A histidine, the only one in its chain, sits on a helix within the site studied here, among neighbouring helices, short strands and loops. The target is a bacterial DUF6036 domain-containing protein, and the binder is a nanobody.

Target sequence: MIFEEIIVKIAKEFDKKKIPYMIVGGQAVLLYGEPRLTEDIDITLGVDIDFLDEIKKVCKKCGLLMIKGITDDFTKKTNVLPCVEKSNRIKVDFIFSYSDYEKQAMNKARRVKIANTFVKFASPEDVIIHKIVAGRPRDMEDIKNILLKQNRKIDKDYIVKWLDEFSKLENYKNIKSEFQKILKSCLNT

Starting nanobody: EVQLVESGGGLVQAGGSLGLSCSASGLKYGFTSKGWYRQAPGKQREFVARIASDEISNYADTVKGRFTISRDNAKNTVYLQMNSLKPEDTAVYYCSSRVFRGIKYWGQGTLVTVSS

Predicted starting complex, target first:
């Protein structure tokens, strides 16, 4: 359970330092949707880039190495700190996302017991929101599988409400219609 | 469309005070964290202050005790009260709003000049 060991180590340090976080991406898809190969750990942080040095300290303590050639300026521009776990060469990406949306999303995060540690995972609704905004074909498949597997447990009105707000952004005007299309396809199945 | 408009910049003597405001439009709720950044000529843009919707605030060490950020969610407005101004505070001050995972909006900036 190499992924779980890495995740638990990180979660313990973030809880100790009271850094808001949640697991997203492929690890969250394994939790809510259909099993698939995933080789990465994606963690959304409820702090801004001014915490970069604190996150680097957590990385060192957890046996994570910064990717060679990645500067602080790269992370400041992209909001992504890419790391690799030393022993197993597993990619771990930290995404700095300090916003009112992410704060409320983290309050909705599900506490999942792994070994003797509760780990925070994004809710299935917030996994869907993250993936519809990302917009890759793989993300659309993940959304559909989560909707099918979770059935009536998904708060679709919550998702639509946030997609309405995000669709006011220039590059995201179609995300609500994309979600409705996926939702229709699930109802016809 | 989302728009951020800063106002309140100007020329002020060292030791003086200045209040900045930033009006946001295009989002119905105060879903966004609000912040102030500044950029002096030839320097990188740097963090000054931010405030969440629950009004928890954070400040750069260089401005702690002198600057106060506040927000009025009903008006979609964020404020920066700057006291005990120094020539080092001279910069273009930018309002920011963070919506989601790397999605940020910036105002056009307002110039603050602190003369010695």
């Amino acid at each position: 359970m190499i992924f779980e060991e890495i995740i638990v180590k990180i979660a313990k340090e973030f809880d100790k330092k009271k850094i808001p976080y949640m697991i997203v991406g492929g690890q969250a898809v394994l939790l809510y949707g259909e099993p698939r190969l995933t080789e990465d750990i994606d963690i959304t942080l409820g702090v801004d880039i001014d915490f970069l040095d604190e996150i680097k300290k957590v990385c060192k303590k957890c046996g994570l190495l910064m990717i060679k050639g990645i500067t602080d300026d790269f992370t400041k521009k992209t909001n992504v700190l890419p790391c690799v776990e030393k022993s197993n060469r597993i990619k771990v990406d930290f995404i700095f996302s300090y916003s009112d949306y992410e704060k409320q999303a983290m309050n909705k995060a599900r506490r999942v017991k792994i070994a003797n540690t509760f780990v925070k995972f994004a809710s299935p609704e917030d996994v869907i929101i993250h993936k519809i905004v990302a917009g890759r074909p793989r993300d659309m498949e993940d959304i559909k599988n989560i909707l099918l597997k979770q059935n009536r447990k998904i708060d679709k009105d919550y998702i639509v409400k946030w997609l309405d707000e995000f669709s006011k952004l220039e590059n995201y005007k179609n995300i609500k219609s994309e979600f409705q299309k996926i939702l229709k396809s699930c109802l016809n199945t | 469309e989302v728009q951020l408009v800063e106002s309140g910049g100007g020329l002020v003597q060292a030791g003086g005070s200045l209040g900045l405001s930033c009006s946001a439009s295009g989002l119905k709720y105060g879903f966004t964290s609000k912040g102030w950044y500044r950029q002096a000529p030839g320097k990188q843009r740097e963090f000054v202050a931010r405030i969440a919707s629950d009004e928890i605030s954070n400040y750069a060490d260089t401005v702690k005790g002198r600057f106060t950020i506040s927000r009025d969610n009903a008006k979609n407005t964020v404020y920066l009260q700057m006291n005990s101004l120094k020539p080092e505070d001279t910069a273009v001050y930018y309002c920011s709003s963070r919506v989601f995972r790397g999605i940020k909006y910036w105002g056009q900036g307002t110039l603050v000049t602190v003369s010695s």

All structures and effects on binding here come from prediction, not laboratory tests. Numbering runs sequentially along each chain rather than by an antibody scheme, and replacements are always in the binder. The starting design, which the model cannot place reliably on the target, is the first running best.

With Tyr29Arg/Ser53Ala, predicted binding stays about the same. Neither the added charge in CDR1 nor the lost hydroxyl in CDR2 yields a dependable pose, so there are no contacts to interpret.

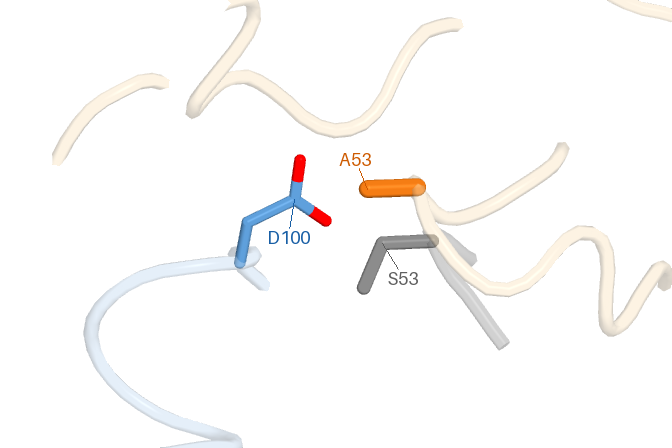
Ser53Ala near target Asp100, with the old side chain gray, the new one orange and target residues blue. Only one of the repeated predictions is pictured each time, with dashes for its possible hydrogen bonds; the text counts only contacts that most of the models share.

The model says Phe31Trp/Arg101Thr makes little difference. A larger CDR1 ring and a small, neutral CDR3 residue leave the placement unresolved, which says little about either position.

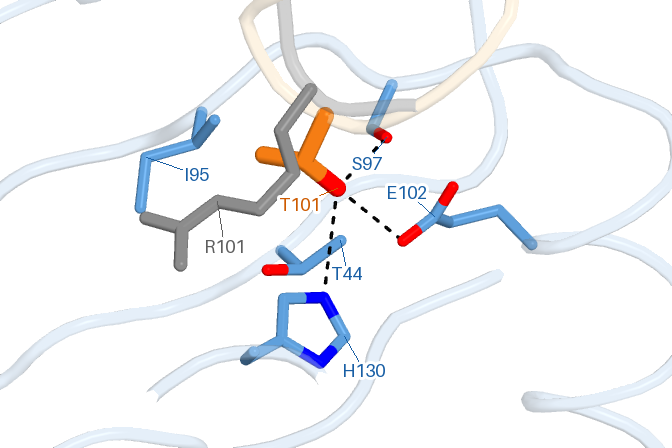
Arg101Thr with target Thr44, Ile95, Ser97, Glu102 and His130.

After Tyr29Phe/Phe31Ile, affinity is expected to stay put. CDR1 loses a hydroxyl and trades a ring for a branched chain, still without a settled pose. The starting design remains the running best.

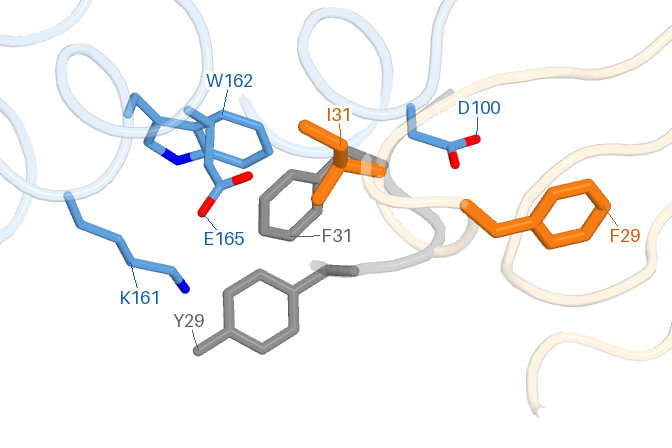
Tyr29Phe/Phe31Ile with target Asp100, Lys161, Trp162 and Glu165.

The Phe100Met variant is predicted to associate far more readily than the running best, and replaces it. A credible pose appears, with this CDR3 methionine lying against target Tyr101, Ile129, His130, Val133 and Phe166. A flexible nonpolar chain plausibly fits this largely hydrophobic pocket where a rigid ring does not.

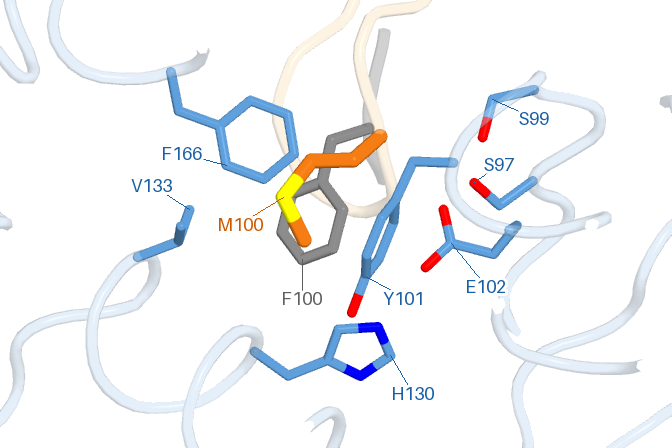
Phe100Met with target Tyr101, His130, Val133 and Phe166.

It seems from the model that Ala52Met/Asp54Ser binds more strongly, and both replacements carry forward. In CDR2, Ala52 only grazes target Tyr98 and Asp100, whereas methionine rests against both, plus Ser99 and Lys103. Ser54 brushes target Asp100, where the aspartate had no stable contact. Binder Ser33 and Asn58 also gain hydrogen bonds to target Asp100 and Tyr98, respectively. Fuller packing and the removal of an acid near another acid may both help, but their shares cannot be separated.

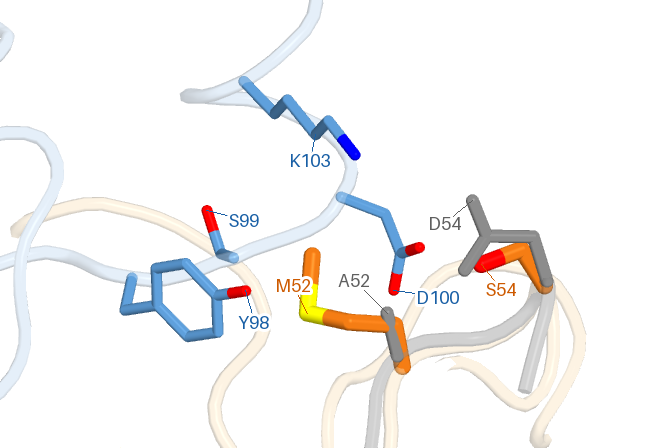
Ala52Met/Asp54Ser with target Tyr98, Ser99, Asp100 and Lys103.

If Gly26Tyr/Ser33Tyr is made in CDR1, predicted binding falls sharply. Position 26 stays marginal, shifting from target Lys168 and Leu169 to Glu170. Tyr33 reaches target Asp48 and leans on Tyr98 and Ser99, but gives up the serine's hydrogen bond to the Tyr98 backbone. Binder Tyr37 and Arg50 lose their packing against target Asp48, and binder Phe31 leaves target Trp162. The added bulk may displace these neighbours.

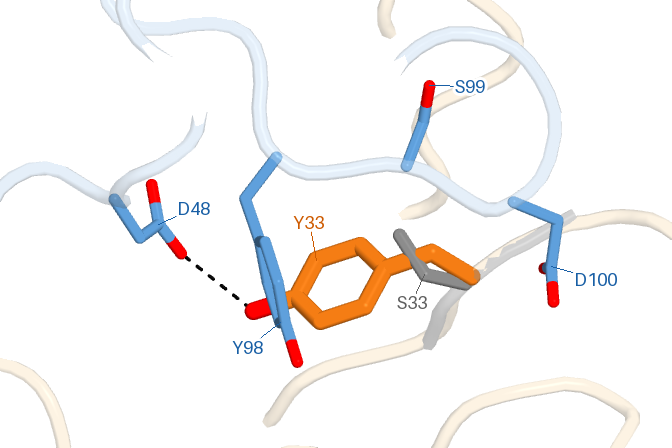
Ser33Tyr with target Asp48, Tyr98, Ser99 and Asp100.

The model says Lys28Arg leaves the interface about as strong, so lysine stays. The CDR1 lysine lies against target Lys168, while arginine hardly reaches it. Exchanging one positive side chain for another beside a positive partner apparently changes little.

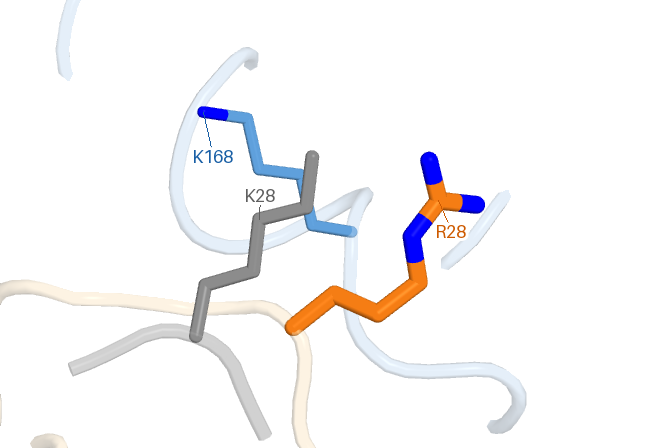
Lys28Arg with target Lys168.

With Asn58Ser/Ile103Glu, affinity is expected to drop steeply, and no reliable pose remains. In the running best, Asn58 of CDR2 hydrogen-bonds to target Tyr98, and Ile103 of CDR3 covers target Val133, Leu169 and Tyr172. A carboxylate would suit that greasy patch poorly, though the shorter residue at 58 may also contribute.

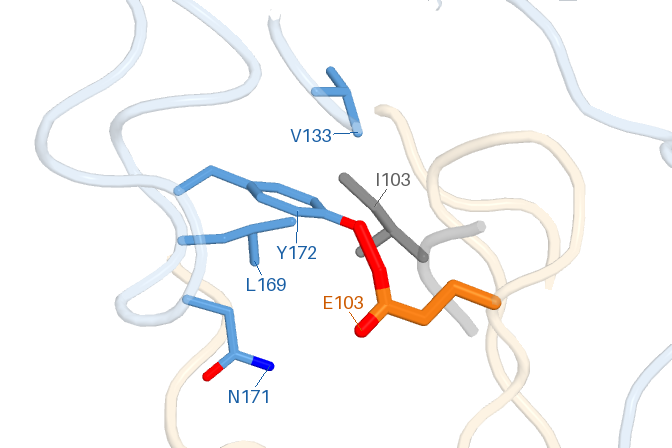
Ile103Glu with target Val133, Leu169 and Tyr172.

The Arg101Lys variant is predicted to associate much less readily than the running best. The CDR3 arginine forms a salt bridge with target Asp42, hydrogen-bonds to Thr44 and lies along Thr44 and Ile95. Lysine keeps the backbone bonds to target Ser97 and Glu102 and touches Ile95 and His130, but loses both polar side-chain contacts. Positive charge alone appears insufficient without the reach and multiple donors of a guanidinium group.

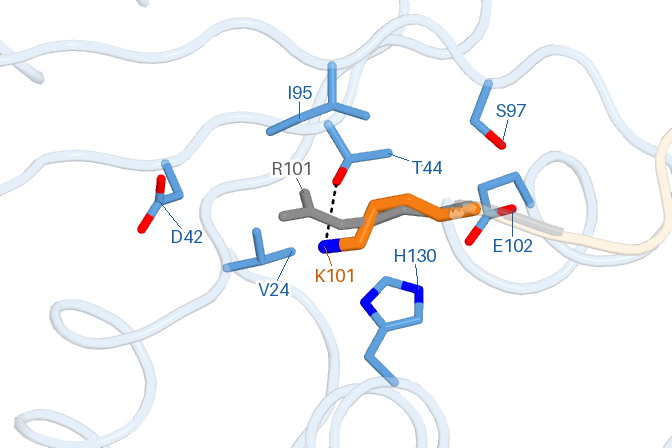
Arg101Lys with target Asp42, Thr44, Ile95 and His130.

In the model, Arg101Asn seems to bind far more weakly. Asparagine preserves the hydrogen bond to target Thr44 and the backbone bonds, and contacts Ile95, Ser97 and His130. However, this short, neutral residue cannot form the salt bridge with target Asp42, which points to that bridge as important.

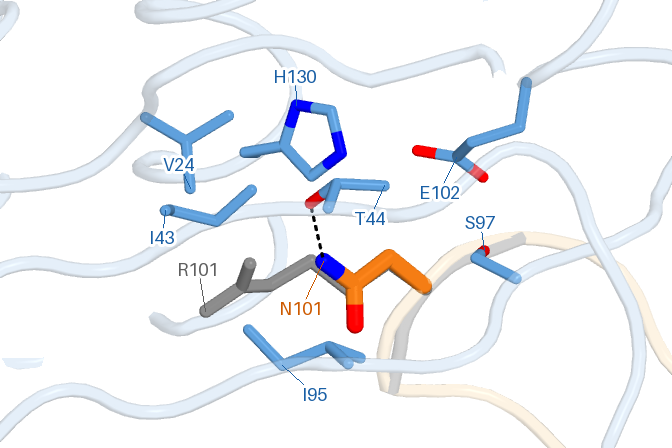
Arg101Asn with target Thr44, Ile95, Ser97 and His130.

If Ser53Lys is made, computed binding holds roughly level, and serine stays. The CDR2 serine bonds to target Asp100 through both backbone and hydroxyl. Lysine keeps only the backbone bond and forms no salt bridge, suggesting that the side chain matters little here.

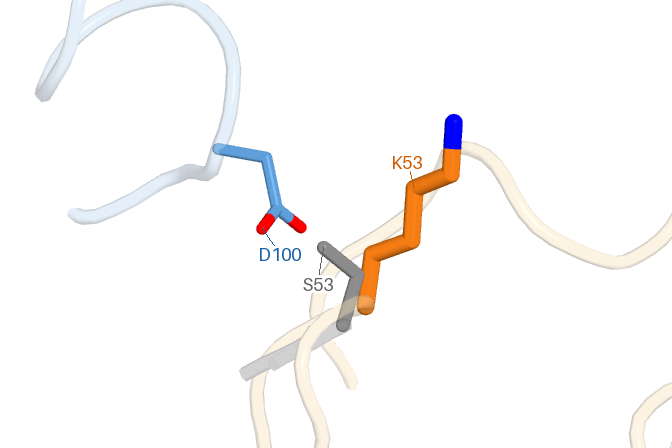
Ser53Lys with target Asp100.

The model says Ser33Asp/Arg101Phe greatly weakens the interface. Asp33 loses the bond to the target Tyr98 backbone and, although it bonds to the backbone of target Asp100, brings a negative charge close to that acid. Phe101 settles against target Tyr101, Ile129 and His130, abandoning Asp42 and Thr44. Repulsion and the missing salt bridge are both plausible causes.

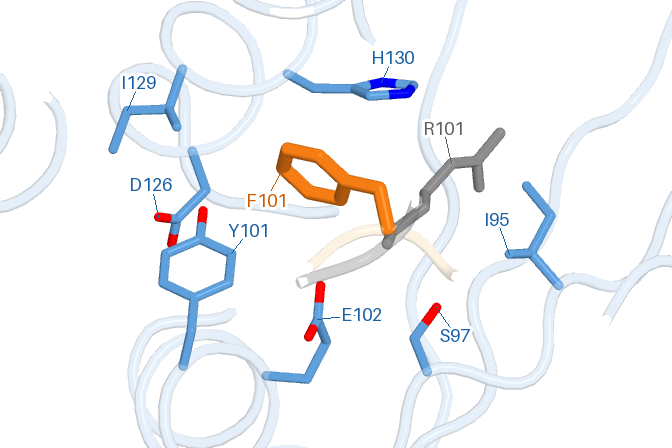
Arg101Phe with target Ile95, Tyr101, Ile129 and His130.

After Arg98Thr/Val99Asp in CDR3, expected affinity decreases sharply, and the model no longer settles on a pose. In the running best, Arg98 makes a salt bridge with target Asp48 and hydrogen bonds to Asn79 and the Tyr98 backbone, while Val99 rests on target Phe166 and Leu169. The variant both removes a long polar side chain and puts charge at a hydrophobic contact, so neither replacement can be singled out.

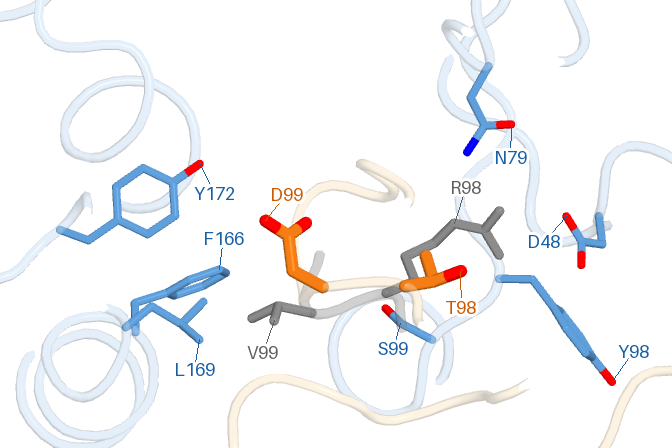
Arg98Thr/Val99Asp with target Asp48, Asn79, Tyr98, Phe166 and Leu169.

The Phe31Pro/Ile103Met variant is predicted to associate about as readily as the running best, which is kept. Proline meets target Trp162 and Glu165 just as phenylalanine does. Methionine retains target Val133 and Tyr172 but releases Leu169. Both positions appear to tolerate some change in nonpolar shape.

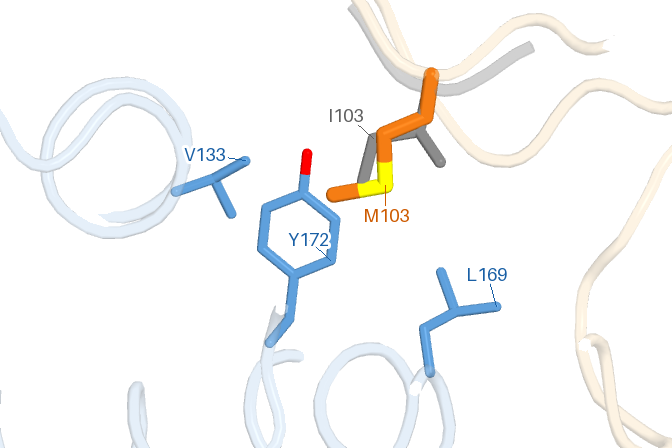
Ile103Met with target Val133, Leu169 and Tyr172.

It seems that Met100Glu binds far more weakly in the model, with no trustworthy pose left. Glutamate is about as long as methionine, but burying its charge beside target Ile129, Val133 and Phe166 would be costly. Together with the phenylalanine result, this suggests that the pocket needs both flexibility and nonpolar character.

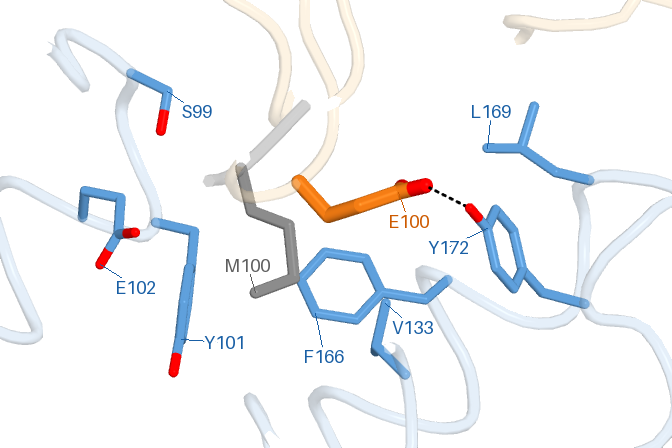
Met100Glu with target Tyr101, Val133 and Phe166.

With Arg101Met/Ile103Leu, predicted binding goes down a long way. Met101 lies along target Thr44, Ile95 and His130 and keeps its backbone bonds, but offers neither the Asp42 salt bridge nor the Thr44 hydrogen bond. Leu103 holds target Tyr172 while losing Val133 and Leu169. The earlier single replacements suggest that losing arginine could suffice, though leucine may add to the cost.

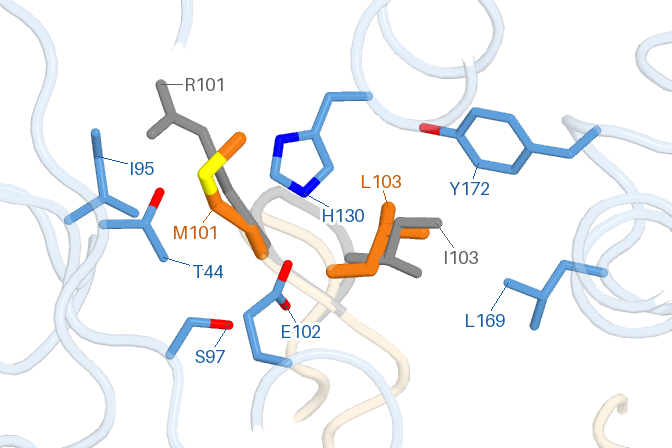
Arg101Met/Ile103Leu with target Thr44, Ile95, His130, Leu169 and Tyr172.

The model says Lys28Pro/Arg98Ser strengthens the interface, and the variant becomes the running best. Pro28 extends the lysine's contact with target Lys168 to Leu169. Ser98 only skims target Tyr98 and Ser99, surrendering the arginine's polar contacts, but binder Lys104 takes over the salt bridge to target Asp48. Proline may also stiffen CDR1 and removes a positive charge beside target Lys168. The contacts do not establish which replacement brings the gain. Arg98 is evidently dispensable here, which casts suspicion on Val99Asp in the earlier pair.

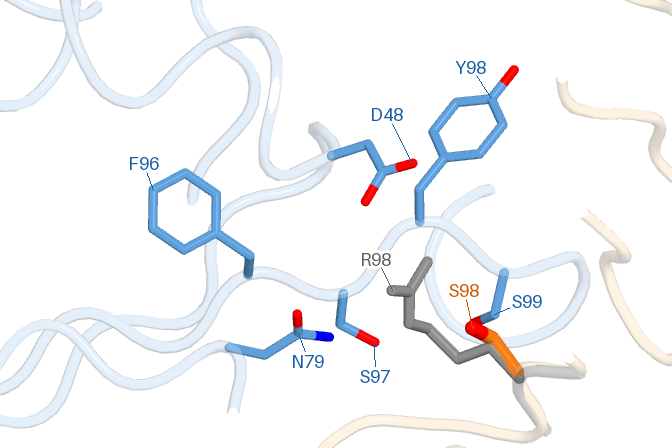
Arg98Ser with target Asp48, Asn79, Tyr98 and Ser99.

This variant is the overall best, carrying Lys28Pro/Ala52Met/Asp54Ser/Arg98Ser/Phe100Met. It has a confidently modelled interface and is predicted to bind far better than the start.

Final sequence: EVQLVESGGGLVQAGGSLGLSCSASGLPYGFTSKGWYRQAPGKQREFVARIMSSEISNYADTVKGRFTISRDNAKNTVYLQMNSLKPEDTAVYYCSSSVMRGIKYWGQGTLVTVSS

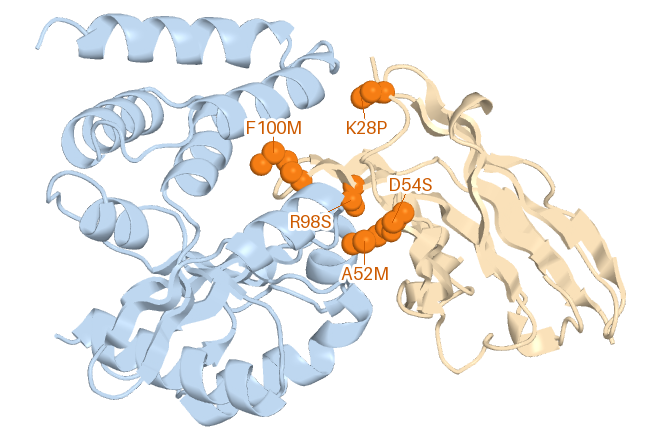
The whole final complex, with the target pale blue, the binder pale orange and side chains that differ from the start as orange spheres.

The predictions favor a binder anchored by two adjacent CDR3 residues: a flexible, nonpolar methionine at 100 among target Tyr101, His130, Val133 and Phe166, and an arginine at 101 reaching target Asp42 and Thr44. They also favor nonpolar flanks, with binder Val99 on target Phe166 and Leu169, and binder Ile103 on target Val133 and Tyr172.

Around target Tyr98 to Asp100, the preferred binder has a small, neutral hydrogen-bonding residue at 33, methionine at 52, serine at 54 and asparagine at 58, though these are tested only in pairs. Binder Tyr37, Arg50 and Lys104 supply polar partners for target Asp48, and Arg50 also pairs with target Asp50. Proline at 28 and serine at 98 are favored together, while binder positions 31 and 53 look tolerant.

The predictions argue against acids on the hydrophobic face of CDR3, phenylalanine at 100, bulk or negative charge at 33, and giving up the arginine at 101, even for lysine.